Designing a minibinder for a Solirubrobacterales amidase

A proline on a loop of the target marks this site, with an arginine, a glutamine and a tyrosine of the starting binder all resting against it. The target is an N-acetylmuramoyl-L-alanine amidase from Solirubrobacterales, possibly a single domain of the enzyme, and the binder has 91 residues. All structures and binding effects here are model predictions, and experiments might show something different.

Target: MSLTATVAAAGLAIAGAAAAPGAERPPIHWDPIPYDARRRADMRAYSRRHYGLDRAALRDPKVIVEHVAVASSYRAVRNTFVPNVADPELREKPGVCSHFVVDGAGRIHQLVPLRLMCRHTVGLNYTAIGIEHTGFRDGDVLGNARQLRASLRLTAWLRAREGITLRDVIGHNESLSSPYHRERVARLRRQTHGDFRASSMRVYRRALTALERGG

Starting binder: MDERVRRVIEEIRRSPSVEEVLARYSDDPELLRQALMRLPGDDMRRVAAAFEKKGGQVVRHGGQVYLRPPESPRGNDELAEVFRRFRRFRR

Predicted starting complex, target first:
């Protein structure tokens, strides 16, 4: 073994750095949507077309995107993600999804394994974990202490596991300013959405920093 | 944005009965979809409540609107035509 064996011997110090407060895994309810061979093939085709990557796999995610579903319940959101149907705007498959949904009671649901892409953010699906929140506006999530705390615990844990910087915890509305934004389809290069708005995400990131410091 | 879409949004925002507005535009489901995609969140809360009352669902995710009709719709419902027209569009 080369220099890798020497680095492995120093791995104890690296593991200690990764054990920051707020990095503990929160309770997560596994509630998978169907993600069969057809959906994997559709995601791979989408990834080839939009990113030039021939895979459905999510590898080395660099971004976490926070979303607000305009929806009253977790079940409504899950029902939207279950079918592998073309979206009404782009008429493309695979069906949309997010990896997680945080509901209004502060329960965390995981719908897609982290090893697979979800289609949730034009320009970033190849490198982004998607976290969806039930509600109707940004203020519903930011003003719901149970929901917000659950979201922050989930995000802190994920970004510690994946080495994702705070700056790369973004709202959907910040997608165009991400250095990882990558879109081959020219007409979609400026496509974005307002959930969360950038102003709301500044509040979110401040709360995340506070949680990670032990607050 | 299309003036027709803006008109539907304003009618929803002004109306005490979201169901009546949705039914009025039931013959143009794409116009309704476009309006719902742009509707402010507080007004979407009213729309979602109306759909849920009838056993249906509406979700806006990634700027797109997804409607799920009730499993057992009642035929004399103000929203029955909306559900029927959106069901045909899902393929």
């Amino acid at each position: 073994m080369s220099l890798t064996a020497t680095v492995a011997a120093a791995g104890l110090a690296i593991a200690g750095a990764a054990a920051a407060p707020g990095a503990e895994r929160p309770p997560i309810h596994w509630d998978p949507i169907p993600y069969d061979a057809r959906r994997r093939a559709d995601m791979r085709a989408y990834s080839r077309r939009h990113y030039g990557l021939d895979r459905a796999a999510l590898r080395d995610p660099k971004v976490i995107v926070e979303h607000v579903a305009v929806a009253s319940s977790y079940r409504a959101v899950r029902n939207t993600f279950v079918p592998n149907v073309a979206d009404p705007e782009l008429r493309e498959k695979p069906g949309v999804c997010s990896h997680f949904v945080v509901d209004g009671a502060g329960r965390i649901h995981q719908l897609v394994p982290l090893r697979l892409m979800c289609r949730h953010t034009v320009g970033l699906n190849y490198t982004a974990i998607g976290i969806e929140h039930t509600g109707f506006r940004d203020g519903d999530v930011l003003g719901n202490a149970r929901q917000l705390r659950a979201s922050l615990r989930l995000t802190a844990w994920l970004r510690a596991r994946e080495g994702i910087t705070l700056r790369d915890v973004i709202g959907h509305n910040e997608s165009l300013s991400s250095p990882y934004h990558r879109e081959r389809v020219a007409r979609l290069r400026r496509q974005t959405h307002g959930d969360f708005r950038a102003s709301s995400m500044r509040v979110y990131r401040r709360a995340l920093t506070a949680l990670e410091r032990g607050g | 944005m299309d003036e027709r879409v803006r008109r539907v949004i304003e009618e929803i925002r002004r109306s005490p009965s979201v169901e009546e507005v949705l039914a009025r535009y039931s013959d143009d489901p794409e116009l309704l979809r476009q309006a719902l995609m742009r509707l402010p969140g507080d007004d979407m809360r009213r729309v979602a409540a109306a759909f849920e009352k009838k056993g249906g669902q509406v979700v806006r995710h990634g700027g797109q609107v997804y409607l799920r009709p009730p499993e057992s719709p009642r035929g004399n419902d103000e929203l029955a035509e909306v559900f029927r027209r959106f069901r045909r569009f899902r393929r």

That proline is the target's Pro88. The binder meets the site mainly through its fourth helix and a hairpin of two strands joined by a short turn. Each mutant is compared with the parent sequence, the best design up to that point. Substitutions always refer to the binder.

1. M44N+G63S+V65I scores far below the parent sequence and cannot be placed on the target with confidence. Met44, in the fourth helix, packs against the target's Val70, a nonpolar contact that asparagine probably serves poorly. Gly63 in the turn and Val65 in the second strand only graze the target, though changing them could disturb the hairpin.

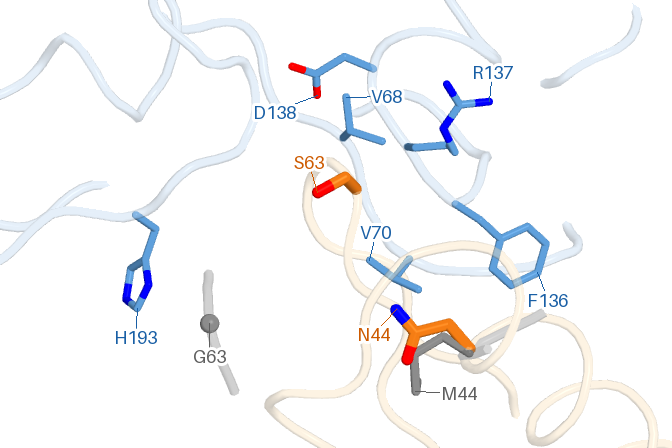
M44N and G63S, overlaid on the parent's pose near the target's Val70 and His193, with old side chains gray, new ones orange and target residues blue. Here and below, any dashes link polar atoms that lie close in one sampled model; the text goes by what most predictions agree on, which may be fewer bonds.

2. With E52Q+Y66L+R90L, predicted affinity falls sharply and no reliable pose emerges. The parent's Tyr66 reaches from the second strand across the target's Thr80, Pro88 and Val96, a span leucine may be too short to cover. Helical Glu52 hydrogen-bonds to the target's Ser72, while Arg90, in the tail, just brushes its Pro83.

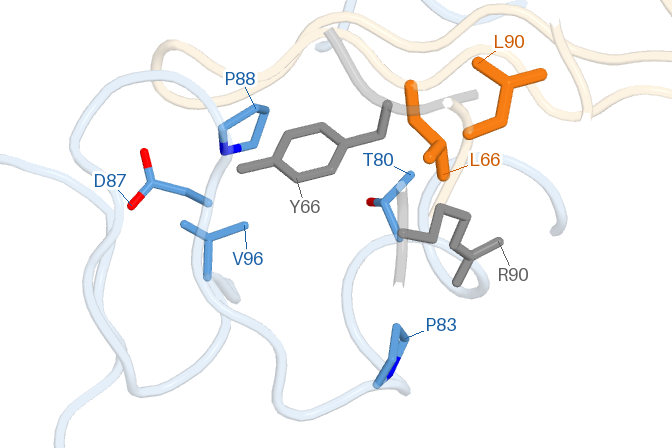
Y66L and R90L beside the target's Thr80, Pro83, Pro88 and Val96.

3. Q57H+R60E+H61F is expected to be a much weaker binder, with an uncertain position. All three lie in the first strand. Gln57 hydrogen-bonds to the target's Asn79, and Arg60 pairs backbone to backbone with its Val70. His61 packs on the target's Phe81 and Val96 and hydrogen-bonds to its Glu132; phenylalanine keeps a ring but cannot make that bond.

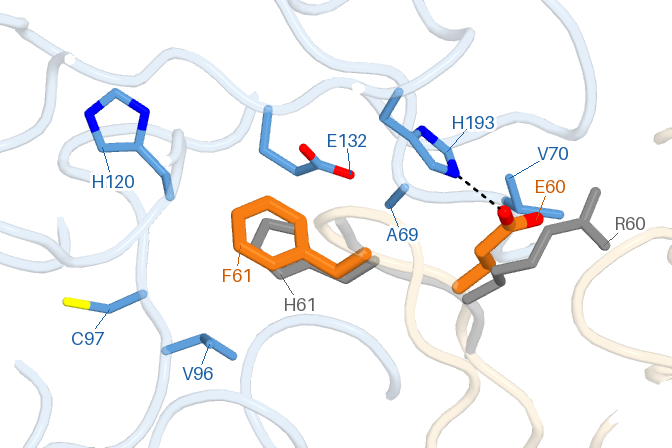
H61F and R60E near the target's Val70, Val96 and Glu132.

4. The modelled interface deteriorates badly with E52A+R60Q+G62K, leaving no dependable pose. Alanine cannot keep the side-chain hydrogen bond to the target's Ser72. In the turn, the backbone of Gly62 bonds to the target's His193, and a long lysine may not fit so close.

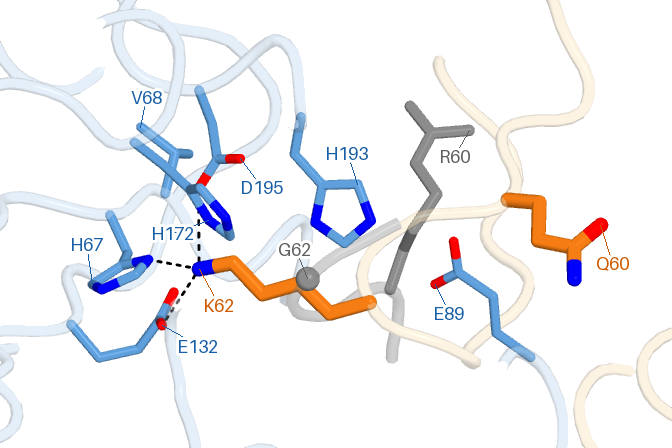
G62K and R60Q near the target's His172, His193 and Asp195.

5. G41D+M44L+V59P scores far lower and finds no convincing placement. Val59 packs against the target's Ala71 and Ala76, and proline, lacking a backbone NH, could distort the first strand. The helix changes too, at Met44 and at Gly41, which skims the target's Phe136.

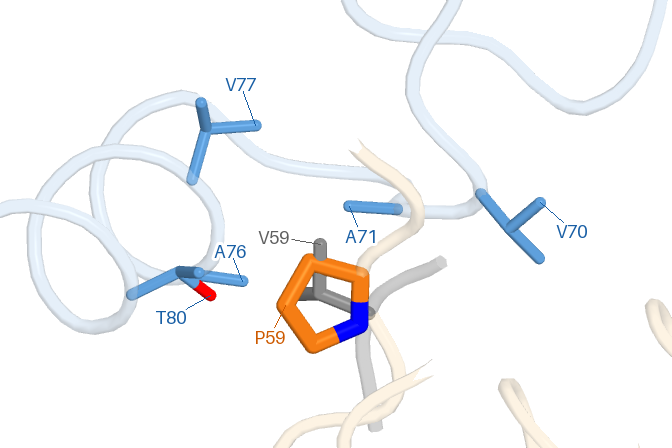
V59P facing the target's Ala71, Ala76 and Thr80.

6. Predicted affinity drops steeply for R45Y+R60N+H61M+G63Q, and its pose is unresolved. Arg45, in the fourth helix, lies against the target's Phe136 and forms a salt bridge with its Asp140. Tyrosine lacks the charge for this, and methionine at 61 is a poor hydrogen-bond partner for the target's Glu132. Either loss could contribute.

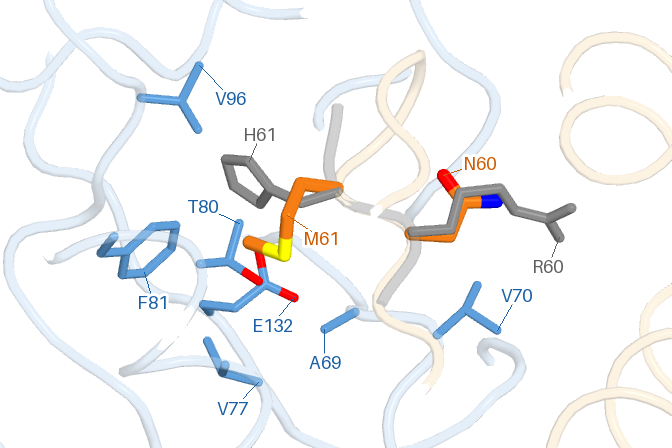
H61M and R60N among the target's Val70, Phe81, Val96 and Glu132.

7. D2S+L39A+G62S+R68P scores well below the parent sequence, with no trustworthy complex. The loop residues Asp2 and Leu39 make no steady target contact, whereas Gly62 meets the target's His193 and Arg68 its Asn79. Proline could disrupt the second strand, but this mutant cannot separate the four effects.

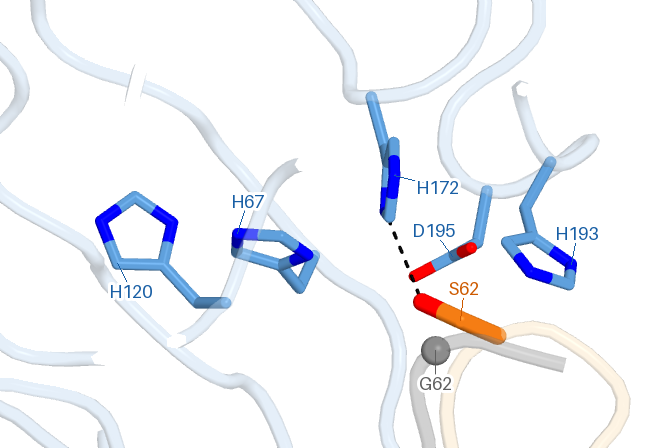
G62S near the target's His120, His172 and His193.

8. R45N+Q57M+R90F is expected to bind far more weakly, and where it sits is unclear. Asparagine cannot reproduce the salt bridge to the target's Asp140, and methionine gives up the amide through which Gln57 meets the target's Asn79. Losing these polar links seems likelier to matter than changing the peripheral Arg90.

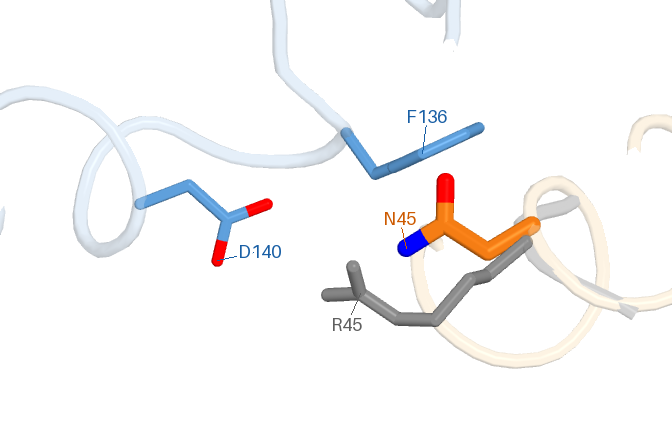
R45N, overlaid on the parent's pose, by the target's Phe136 and Asp140.

9. For D42E+R60F+H61M+G63Q, the modelled interface deteriorates severely and the pose is unreliable. Lengthening Asp42, a helical residue in faint contact with the target's Arg137, is chemically mild. The other substitutions cluster at the hairpin tip, and H61M and G63Q recur from mutant 6, suggesting that this region is sensitive.

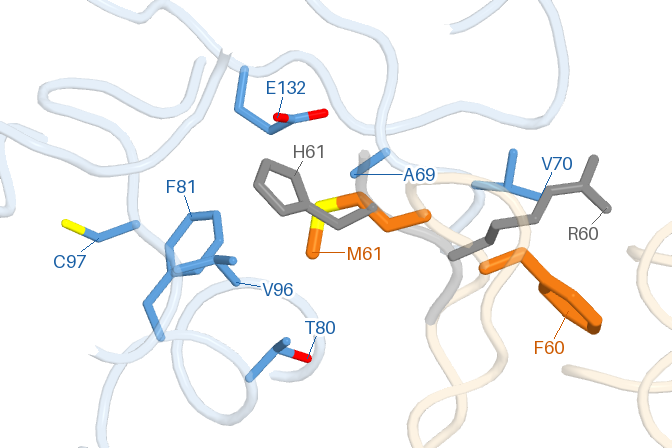
H61M and R60F near the target's Val70, Phe81 and Glu132.

10. D42S+Q57E+V59A brings a large fall in predicted affinity, with no settled placement. Alanine offers less surface than valine to the target's Ala71 and Ala76, which may loosen the first strand's fit. Glutamate adds a negative charge beside the target's Asn79, and serine removes one near its Arg137.

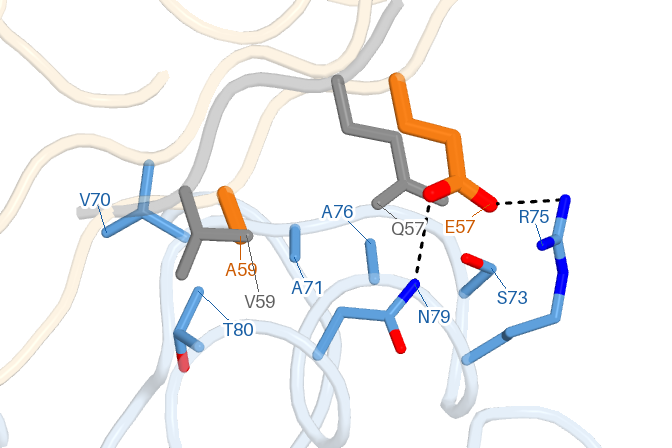
V59A and Q57E beside the target's Ala71, Ala76 and Asn79.

11. R33M+D42E+R45I+R60L scores much lower and yields only a doubtful pose. Three arginines become hydrophobic: Arg33 of the third helix, on the target's Pro88; Arg45, on its Phe136; and Arg60, on its Val70. The replacements could pack on such surfaces in principle, but isoleucine forfeits the salt bridge to the target's Asp140.

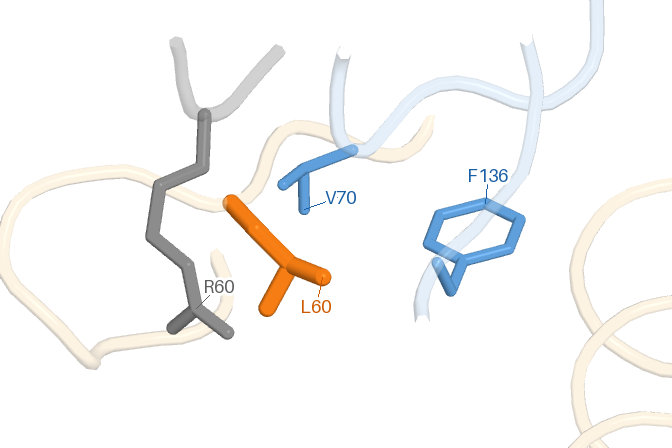
R60L next to the target's Val70 and Phe136.

12. R45N+A48N+V59F+R68H is expected to be a far weaker binder and has no secure pose. The same salt bridge goes, and Ala48, a helical turn away on the target's Phe136, becomes larger and polar. Phenylalanine at 59 may crowd the target's Ala71 and Ala76, so both smaller and larger residues there now belong to lower-scoring mutants.

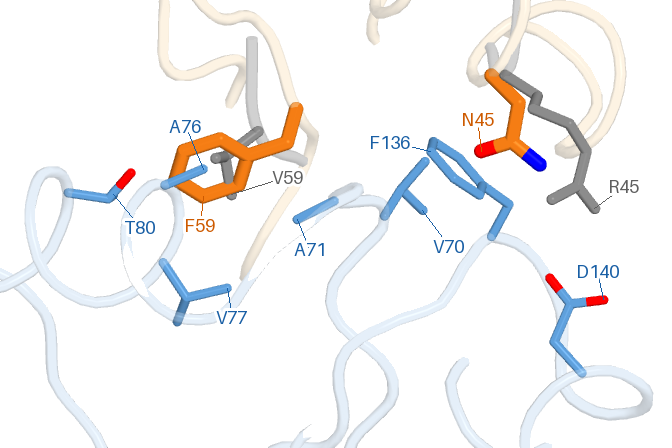
V59F and R45N, overlaid on the parent's pose, near the target's Ala71, Ala76, Phe136 and Asp140.

13. Predicted affinity plunges with E52R+G62E+R68Y, whose position is poorly defined. The charge facing the target's Ser72 is reversed, and a rigid ring replaces the flexible arginine on its Asn79. Like lysine earlier, glutamate at 62 may be too long for the space by the target's His193.

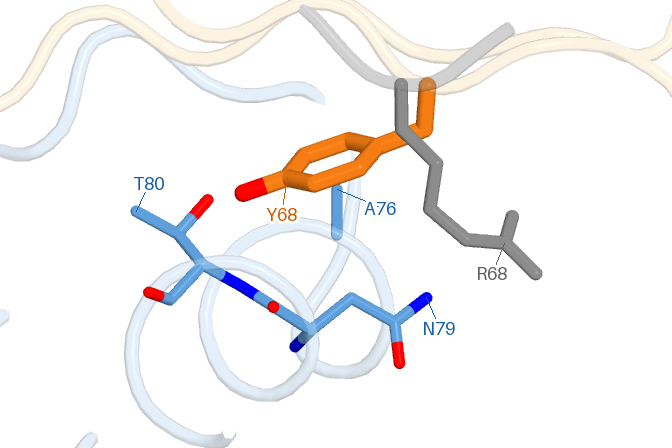
R68Y, overlaid on the parent's pose, by the target's Ala76, Asn79 and Thr80.

14. A48F+R60E+G63V+Y66W scores far beneath the parent sequence, without a credible pose. It adds bulk against the target's Phe136 at position 48, against its Pro88 at 66, and within the turn at 63. Crowding is plausible, although R60E also reverses a charge beside the target's Val70.

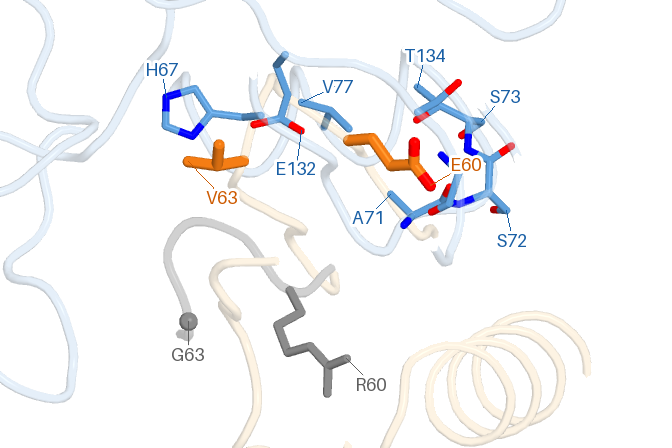
G63V and R60E, overlaid on the parent's pose, near the target's Ala71, Ser72 and Glu132.

15. G62S+Q64S+R68N scores above the parent sequence and takes its place. Ser62 packs on the target's His193, where glycine made a backbone hydrogen bond. Ser64 keeps glutamine's contact with the target's Pro88 and its bond to the Glu89 backbone, but loses the packing and side-chain bond with Glu89. The binder's Tyr66 also leaves the target's Val96. Asn68, however, still packs on the target's Asn79 and gains hydrogen bonds to its Thr80 and the backbone of its Ala76. A short amide may suit this helix surface, though no substitution is isolated. G62S was also in mutant 7, so it is tolerable in the right company.

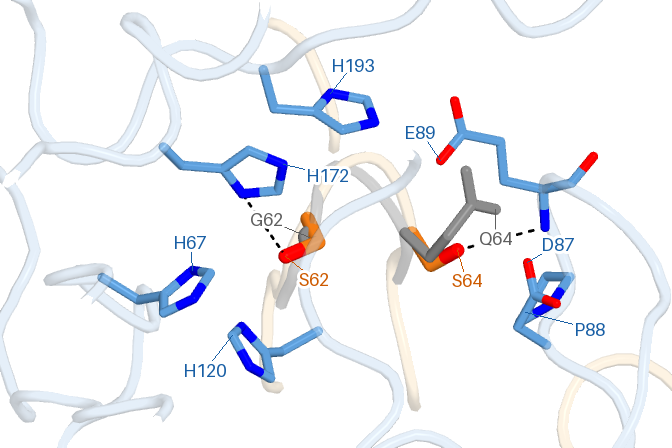
Q64S and G62S beside the target's Pro88, Glu89 and His193.

16. With M44A+Y66W+R90G+R91Q, predicted affinity falls, and the parent sequence stays. Trp66 adds the target's Val85, Asp87 and Val96 to tyrosine's contacts, and Ser62 gains a bond to the backbone of the target's His120. Yet Ala44 only grazes the target's Val70, Gly90 remains peripheral, and Gln91 loses the backbone pairing that the parent's Arg91 makes with the target's Ala86. These losses may outweigh the larger ring's reach.

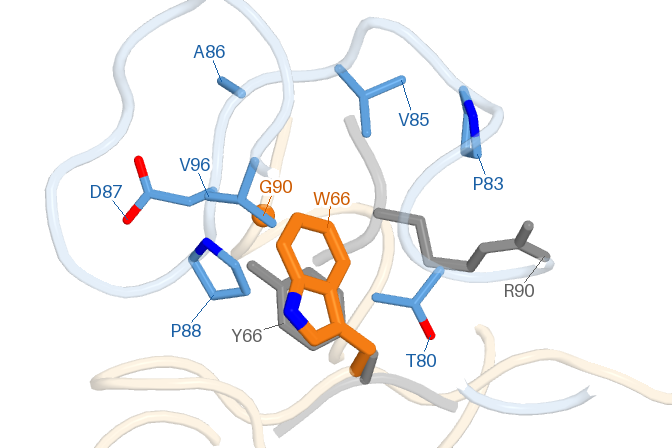
Y66W and R90G near the target's Thr80, Val85, Pro88 and Val96.

17. The modelled interface improves with S26A+E52D+K54H, which is carried forward. Asp52 keeps the hydrogen bond to the target's Ser72 using a shorter acidic side chain. Position 26, in a loop, and position 54, in the fourth helix, make no steady target contact before or after. The contacts do not explain the gain.

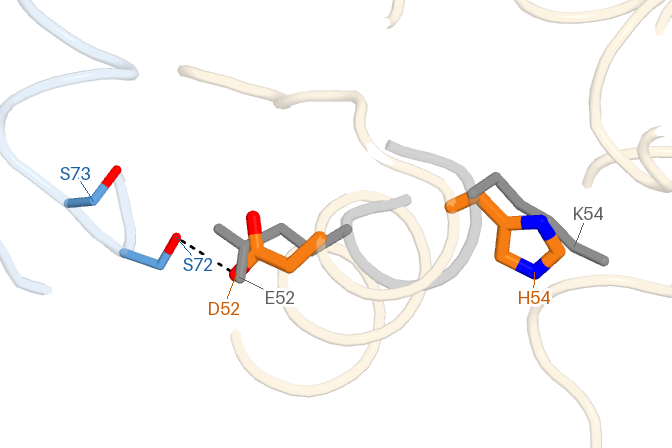
E52D and K54H near the target's Ser72 and Ser73.

18. D2S+R33Y+M37L+L67V is expected to be a stronger binder and becomes the parent sequence. Arg33 by now only brushes the target's Pro88, whereas Tyr33 packs against it. Aromatic rings stack well on proline, making this a plausible cause. The other three positions have no steady target contact, but could act through the binder's fold.

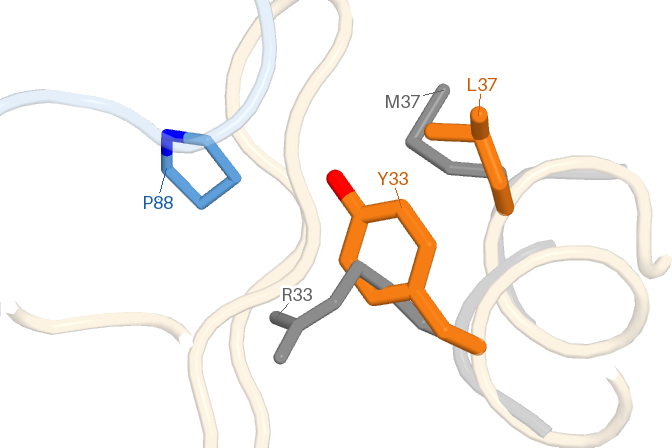
R33Y and M37L with the target's Pro88.

Mutant 18 is the best design overall. It combines the substitutions of mutants 15, 17 and 18, scores far above the starting binder, and has a confidently predicted interface.

Final binder: MSERVRRVIEEIRRSPSVEEVLARYADDPELLYQALLRLPGDDMRRVAAAFDKHGGQVVRHSGSVYVNPPESPRGNDELAEVFRRFRRFRR

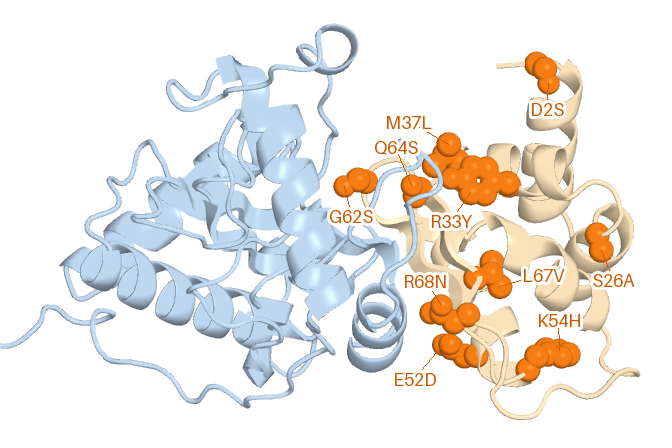
The final complex, with the target pale blue, the binder pale orange and side chains that differ from the start as orange spheres.

Every mutant carries several substitutions, so preferences at single positions are inferences. In the hairpin, the predictions favor a first strand that pairs with the target's Val70 through Arg60, with Gln57 for the target's Asn79, a compact Val59 for its alanines, and His61 for its Phe81, Val96 and Glu132. They favor small residues at 62 to 64, where Gly63 finally bonds to the target's Glu89 and His193. Tyrosines at 33 and 66 cover the target's Pro88, and a short amide at 68 meets its Thr80.

On the fourth helix, they favor Met44 against the target's Val70, Arg45 and a small Ala48 on its Phe136, and a short acid at 52 for its Ser72. Salt bridges join the binder's Arg45 and Asp42 to the target's Asp140 and Arg137, respectively. One possible liability remains, as the binder's Arg91 lies close to the target's like-charged Arg91.

The predictions argue against prolines in the strands, long or branched side chains at 62 and 63, and giving up the charge at 45 or the hydrogen-bonding ring at 61.